# Replacements in a nanobody against a Burkholderiales cupin type-2 domain-containing protein

Target sequence: MNVTRSHEGQTVQVLGDRVTIKLPSDQSTHGLSIVTVHVPPGSGTPCVTHAQEEEVYFVLEGELLMHTPTERHHLQAGDMVHLPPLTPHGYRNPGEQPACFLAWTVGGPMDRFFVKMAESVHELPRDLDRMQAVMAEHGVECVS

Starting nanobody, numbered sequentially: EVQLVESGGGLVQAGGSLRLSCVASGIELSHGYRAWYRQPPGNERDWVATIFRGRTDYADSVKGRFTVSRDNAKNTLYLQMNSLEPEDTATYYCWDFLEMIWGQGTLVTVSS

A model of the two together, with the target as the first chain:
Amino acid sequence: MNVTRSHEGQTVQVLGDRVTIKLPSDQSTHGLSIVTVHVPPGSGTPCVTHAQEEEVYFVLEGELLMHTPTERHHLQAGDMVHLPPLTPHGYRNPGEQPACFLAWTVGGPMDRFFVKMAESVHELPRDLDRMQAVMAEHGVECVS
Amino acid sequence: EVQLVESGGGLVQAGGSLRLSCVASGIELSHGYRAWYRQPPGNERDWVATIFRGRTDYADSVKGRFTVSRDNAKNTLYLQMNSLEPEDTATYYCWDFLEMIWGQGTLVTVSS
Repeated sequence: MNVTRSHEGQTVQVLGDRVTIKLPSDQSTHGLSIVTVHVPPGSGTPCVTHAQEEEVYFVLEGELLMHTPTERHHLQAGDMVHLPPLTPHGYRNPGEQPACFLAWTVGGPMDRFFVKMAESVHELPRDLDRMQAVMAEHGVECVS
Repeated sequence: EVQLVESGGGLVQAGGSLRLSCVASGIELSHGYRAWYRQPPGNERDWVATIFRGRTDYADSVKGRFTVSRDNAKNTLYLQMNSLEPEDTATYYCWDFLEMIWGQGTLVTVSS
């Protein structure tokens, strides 16, 4: 039995978001990774797909807007979204308060993707080429 | 649907000023990452300025002359361009990180 306390876990900054790794994929027999994502107002990601990863986001605090070119879904604390592989999705904090969600991932090491993004991408647009390279390396594609 | 529409371009004499506007629709209020780029005739698109949650940053060639700002109530991004030079002649585009979209562009021509 492995306990991770609320203040424990490797924490990385991915552009505007703070990602804390609660369960690294290499410490799970079936490649499960679990992170928390703190999203300041206005922060988020473009719409992307993941080639192999299946994800679930569960909102812990605040509001989260899930978006694609054609869809918008507002989530509140307690709401969940399931994201099978190749499902287009982006997220954004549309509110004026911080948001936080828990993300479960299987089928690929998404925790490693977050670490690599944090190591390689610090400022946009200066690091846009680096961002695209890390995304390609991890099977992440932008959808527009 | 999400759109970015630039306006405010035109012909201006060197040393003059223009203010460009970029109106977003289909996106609600955002403190998100937005930028101005420009494409001089026959050249690639160059970064001009960025705004993200009140932080601004500028290309060296425009520092002190250009100012980016936004009006969240109007969902509008502005680029104030002062002390314009002929090398500022370009089509100016706004860009949104979260939607990964460009506007149609507005042409600025600076005559000597």

All structures here were generated by a model, and the effects on binding were predicted from them rather than measured.

## H31->R/E99->Q

With H31->R/E99->Q, binding was predicted to be poorer than for the starting design, which remained the template. Binder H31, in CDR1, had rested against target P41 and G42 and hydrogen-bonded to target E96. Binder E99, in CDR3, had formed a salt bridge with target R72.

The mutant could not be placed reliably on the target, so its contacts were unknown. Glutamine lacks the charge that paired with R72, a plausible cost, but the two replacements were not separated.

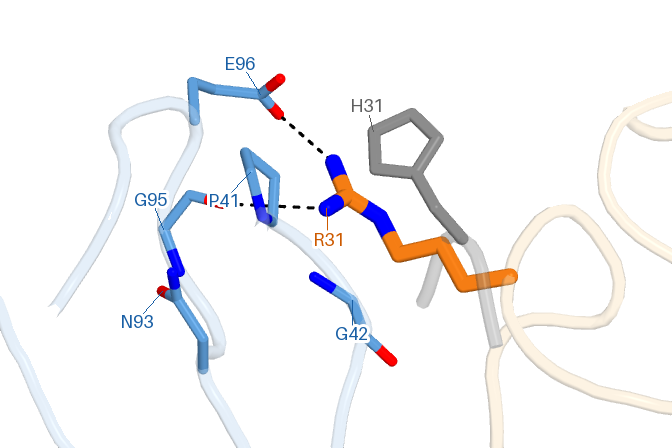
H31->R near target P41, G42 and E96, with the old side chain in gray, the new one in orange and target residues in blue. The close-ups each come from a single predicted structure, whose polar contacts are dashed; the text follows the consensus of the predictions, so the two can differ.

## F97->W/L98->F/E99->W

For F97->W/L98->F/E99->W, the direction of predicted binding was downward, and the template was kept. In CDR3, binder F97 had sat among the nonpolar target residues L15, P46, L124 and M131, while binder L98 had lain against the target's strand residues G44, T45 and R92.

No dependable binding arrangement emerged. Three adjacent, enlarged side chains may have been too much for this surface, and tryptophan at 99 also removed the charge facing target R72.

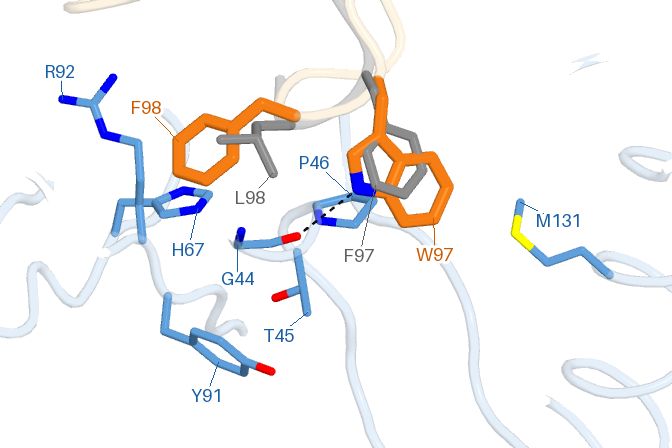
L98->F and F97->W with target G44, T45, P46, R92 and M131.

## S30->G/R53->Q

As far as predicted binding went, S30->G/R53->Q was beneficial, and this mutant became the template. Binder S30, in CDR1, had only grazed target G42, and glycine made no lasting contact. In CDR2, binder R53 had leaned on target P40, whereas Q53 hydrogen-bonded to the backbone of target P41. The binder's framework W47 also gained contact with target R126.

Glutamine's amide can donate a hydrogen bond to a loop carbonyl, which may explain the gain, although a contribution from the more flexible glycine could not be excluded.

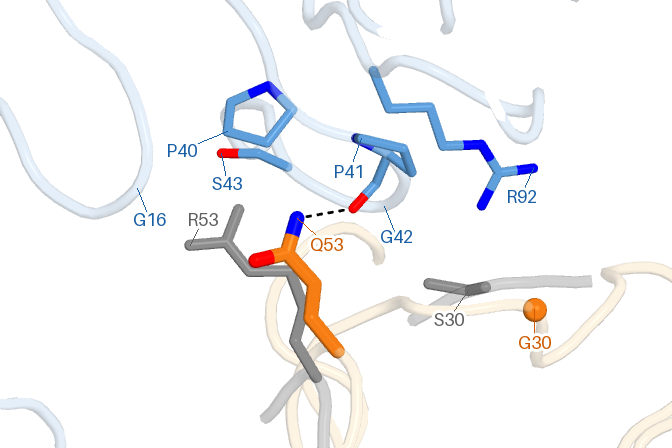
R53->Q and S30->G with target P40, P41 and G42.

## D57->L/Y58->V

Here D57->L/Y58->V was examined in CDR2. Modelled binding was diminished, and the pair was dropped. Binder D57 had formed a salt bridge with target R126 while lying near the like-charged target E123, and binder Y58 had brushed R126. In the mutant, L57 lay against E123, V58 had no steady partner, and binder W47 lost its contact with R126.

Any relief from repulsion by E123 was apparently outweighed by giving up the interactions with R126.

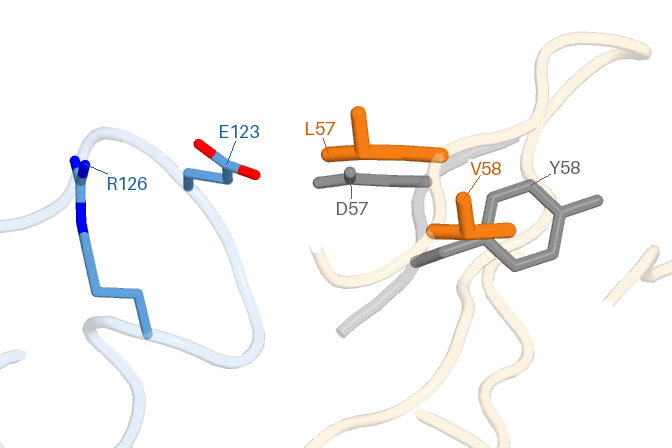
D57->L and Y58->V with target E123 and R126.

## H31->Y/L98->T/E99->Q

With H31->Y/L98->T/E99->Q, binding was expected to be far poorer, so the template stood. Binder H31 had contacted target P41 and E96, and binder L98 and E99 had engaged the target's strands. The model gave no trustworthy placement for the mutant.

Threonine put a hydroxyl where leucine had offered only hydrocarbon, and glutamine again removed the charge opposite target R72. Either could have mattered, and the tyrosine's share could not be judged.

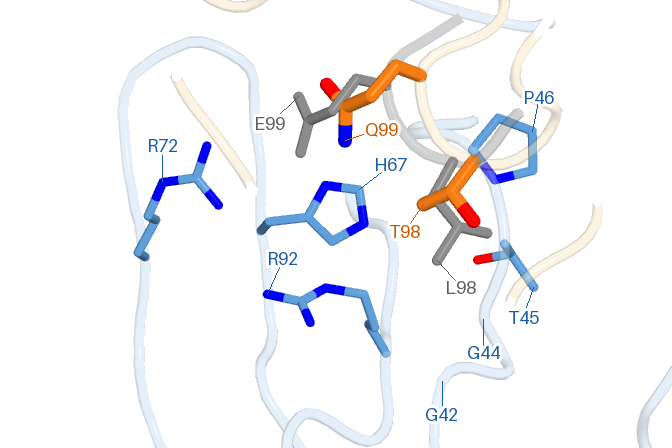
L98->T and E99->Q with target G44, T45, R72 and R92.

## G30->S/F52->Y/Q53->R

For G30->S/F52->Y/Q53->R, computed binding moved downward, and none of the replacements was kept. Binder F52, in CDR2, had packed against target G16 and S43, which Y52 only skimmed. The restored R53 lightly touched target P40 and P41 without glutamine's hydrogen bond, and S30 found no stable contact. Binder I27 also came away from target R92.

Undoing the earlier gain may have been enough to explain the decline, though the looser contact at 52 suggested that the added hydroxyl fitted poorly.

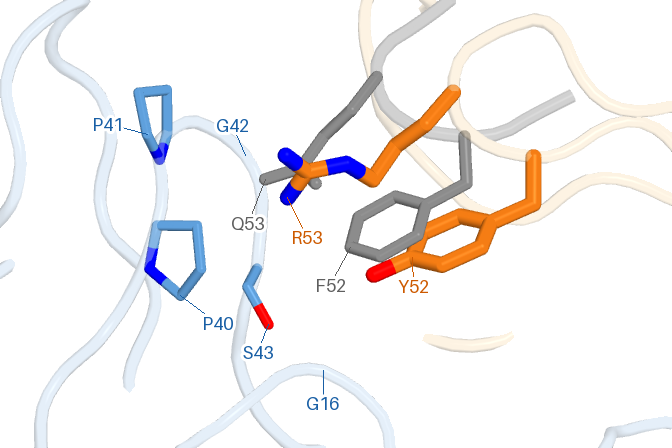
F52->Y and Q53->R with target G16, P40, P41 and S43.

## Y33->R/F52->L

As far as modelled binding went, Y33->R/F52->L was strongly detrimental, and the template was unchanged. Binder Y33, in CDR1, had lain against target L124 and hydrogen-bonded to its backbone, whereas R33 bonded to the backbone of target L15. Binder L52 lost the contacts with target G16 and S43, and binder Q53 lost its bond to target P41. A new contact between binder W95 and target P125 did not compensate.

Leucine may have lacked the reach and flat face needed to seat CDR2, but this mutant alone could not apportion the loss.

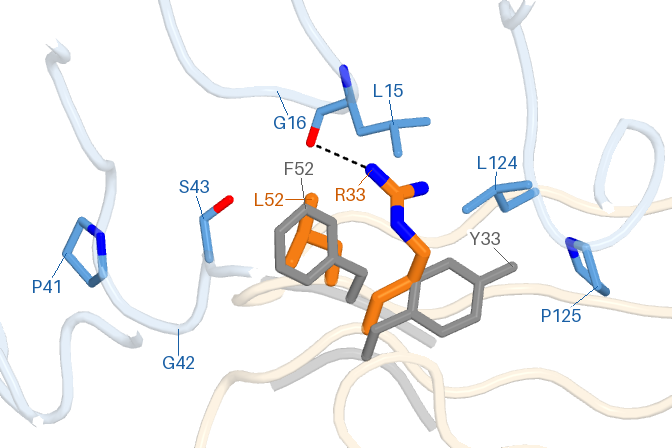
Y33->R and F52->L with target L15, G16, S43 and L124.

## H31->K/L98->M/E99->V

Here H31->K/L98->M/E99->V was tried. Predicted binding was greatly diminished, and the mutant was set aside. It had no reliable position on the target to compare with the template's contacts at target P41, E96 and the strands.

Valine could not replace the salt bridge from binder E99 to target R72. The long, flexible lysine and methionine may also have fitted less well than the side chains they replaced.

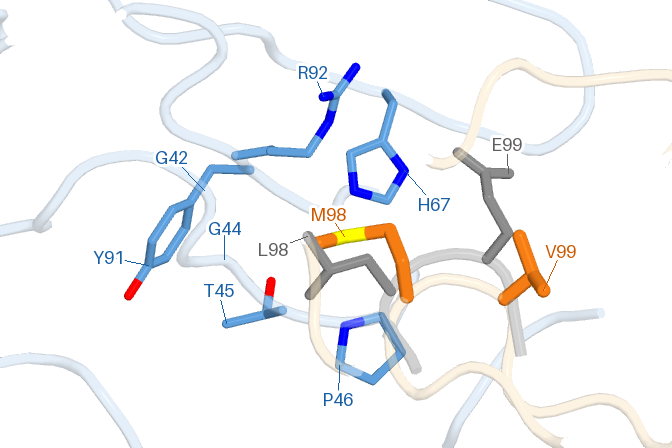
L98->M and E99->V with target G44, T45, H67 and R92.

## Q53->Y/M100->F

With Q53->Y/M100->F, binding was predicted to be much poorer, and the template was retained. Binder Q53 had bonded to the backbone of target P41, and binder M100, in CDR3, had nestled against target P46 and C142.

The modelled complex was too uncertain to yield contacts. Both replacements exchanged a flexible chain for a rigid ring, so crowding at either site was possible, as was a penalty for losing the amide at 53.

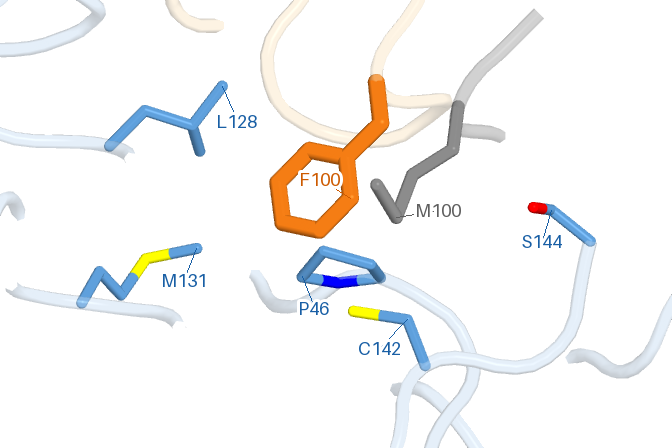
M100->F with target P46, M131 and C142.

## Q53->E/L98->Y/E99->D

For Q53->E/L98->Y/E99->D, the predicted direction of binding was steeply downward, and nothing was carried forward. No convincing docked arrangement was found, leaving only chemical inference.

Glutamate at binder position 53 would not normally donate a hydrogen bond to the backbone of target P41. Tyrosine at 98 added bulk opposite target G44 and T45, and aspartate at 99 kept the charge but shortened its reach toward target R72.

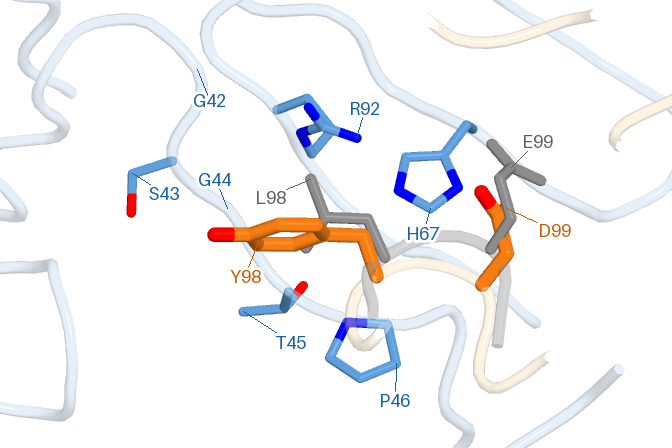
L98->Y and E99->D with target G44, T45, H67 and R92.

## L98->V

As far as computed binding went, L98->V was beneficial, and the mutant became the template. Binder V98 kept leucine's contacts with target G44, T45 and R92 and added target H67. Target R92 gained a backbone hydrogen bond with binder L29 and a salt bridge with binder D96. Binder I27 shifted from R92 to target L65, while binder Y33 lost its hydrogen bond to target L124.

This single replacement owned the gain. The shorter, branched side chain probably let CDR3 and CDR1 settle more snugly around R92.

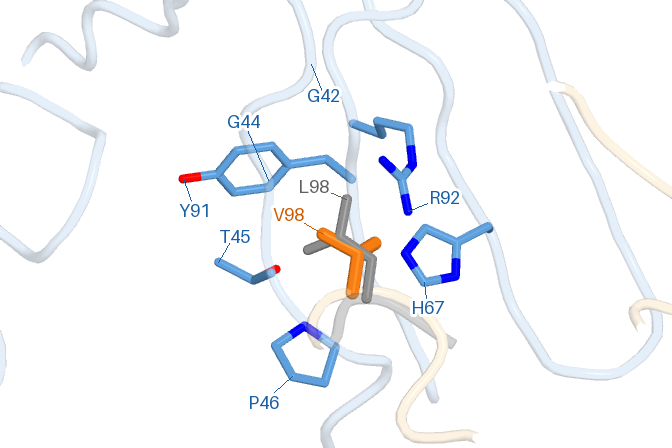
L98->V with target G44, T45, H67 and R92.

## Y33->R

Here Y33->R was examined alone. Predicted binding was essentially unaffected, and the template kept its tyrosine. Binder R33 preserved the contact with target L124 and added a hydrogen bond to the backbone of target L15. However, binder I27 and L29 lost their contacts with target L65 and R92, respectively, and binder R34 came near the like-charged R92.

The gains and losses seemed to cancel. This pointed to F52->L as the likelier cause of the drop with Y33->R/F52->L, although the template had since changed.

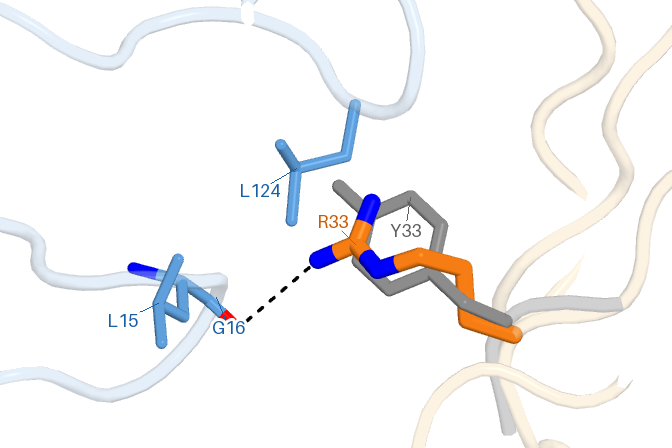
Y33->R with target L15, G16 and L124.

## H31->Y/Y33->R/M100->Q

With H31->Y/Y33->R/M100->Q, binding was expected to be better, and all three replacements entered the template. Binder Y31 stayed against target P41 but lacked histidine's hydrogen bond to target E96. Binder R33 maintained contact with target L124, and binder Q100 touched target P46 but no longer C142.

The contacts did not explain the improvement. Aromatic rings often stack well on proline, which might have favored Y31, but no replacement could be credited individually.

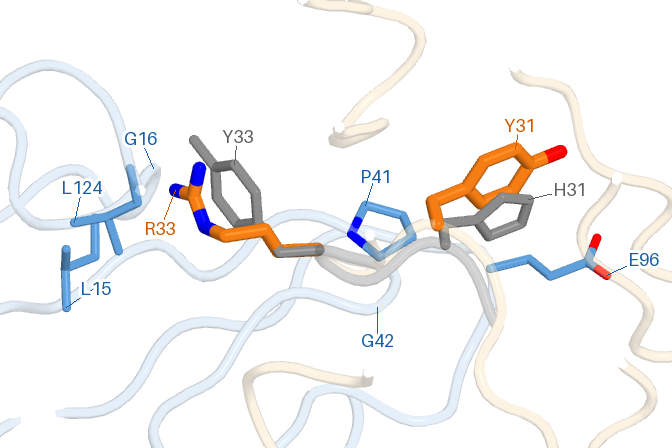
Y33->R and H31->Y with target L15, P41, E96 and L124.

## F97->L

For F97->L, modelled binding went downward, and the template kept phenylalanine. Binder F97 had spanned target L15, P46, L124 and M131, whereas L97 reached only L124.

Hydrophobicity alone was apparently insufficient. This patch draws on distant parts of the target's sequence, and bridging them probably took the breadth of a ring.

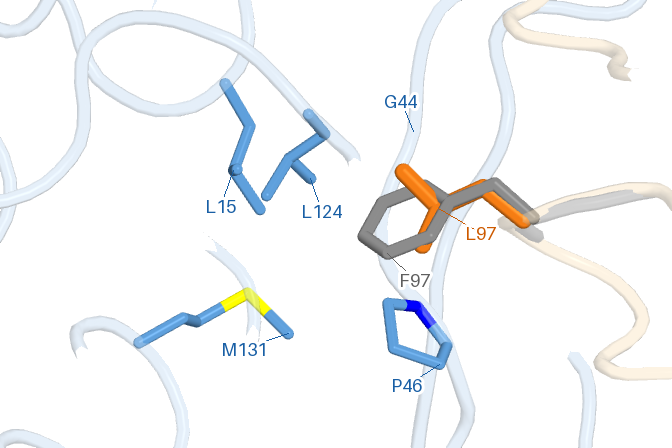
F97->L with target L15, P46, L124 and M131.

## G32->Y

As far as predicted binding went, G32->Y was highly detrimental, and it was not adopted. Binder G32, in CDR1, had made only glancing contact with target G42, S43 and R92. Tyrosine pressed against G42 and R92 and hydrogen-bonded to R92, but the backbone bond between binder L29 and R92 disappeared.

Despite its new contacts, the ring may have disturbed a loop shape or close approach that glycine allowed.

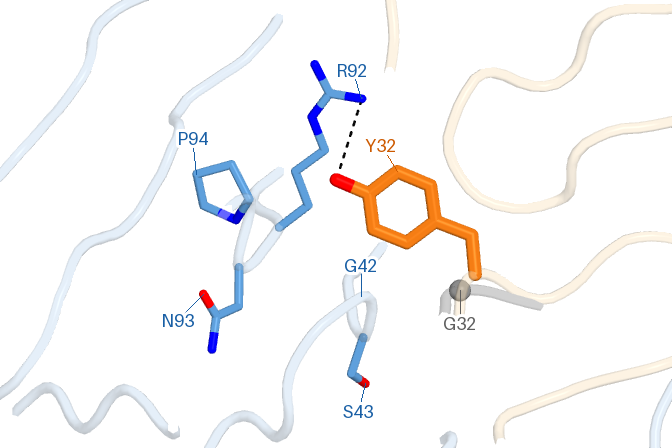
G32->Y with target G42, S43 and R92.

## S30->G/H31->Y/Y33->R/R53->Q/L98->V/M100->Q

The best design overall carried these six replacements. It was predicted to bind far better than the starting nanobody, and its interface was modelled with confidence.

Final sequence: EVQLVESGGGLVQAGGSLRLSCVASGIELGYGRRAWYRQPPGNERDWVATIFQGRTDYADSVKGRFTVSRDNAKNTLYLQMNSLEPEDTATYYCWDFVEQIWGQGTLVTVSS

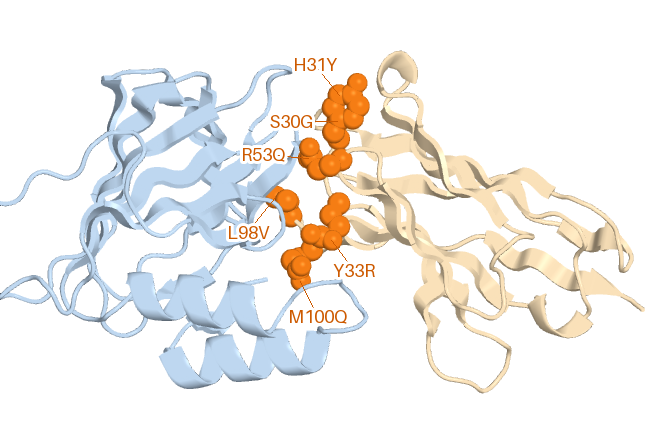
The whole final complex, with the target in pale blue, the binder in pale orange and side chains that differ from the start as orange spheres.

In the binder's CDR3, the predictions favored phenylalanine at 97 across the target's nonpolar patch and compact valine at 98 against its strands. Binder D96 and E99 supplied acidic partners for target R92 and R72. Every mutant that replaced E99 fared worse, though none changed it alone.

In CDR2, they favored phenylalanine at 52 against target L15, G16 and S43, glutamine at 53 for the backbone of target P41, and D57 with Y58 facing target R126. In CDR1, they favored glycine at 32, with the L29 backbone free to bond to target R92. Position 33 accepted tyrosine or arginine against target L124, while G30, Y31 and Q100 were supported only in combinations.

The predictions argued against leucine at 97, a bulky ring at 32, and combinations that enlarged CDR3 side chains or gave up the salt bridges to target R72 and R126.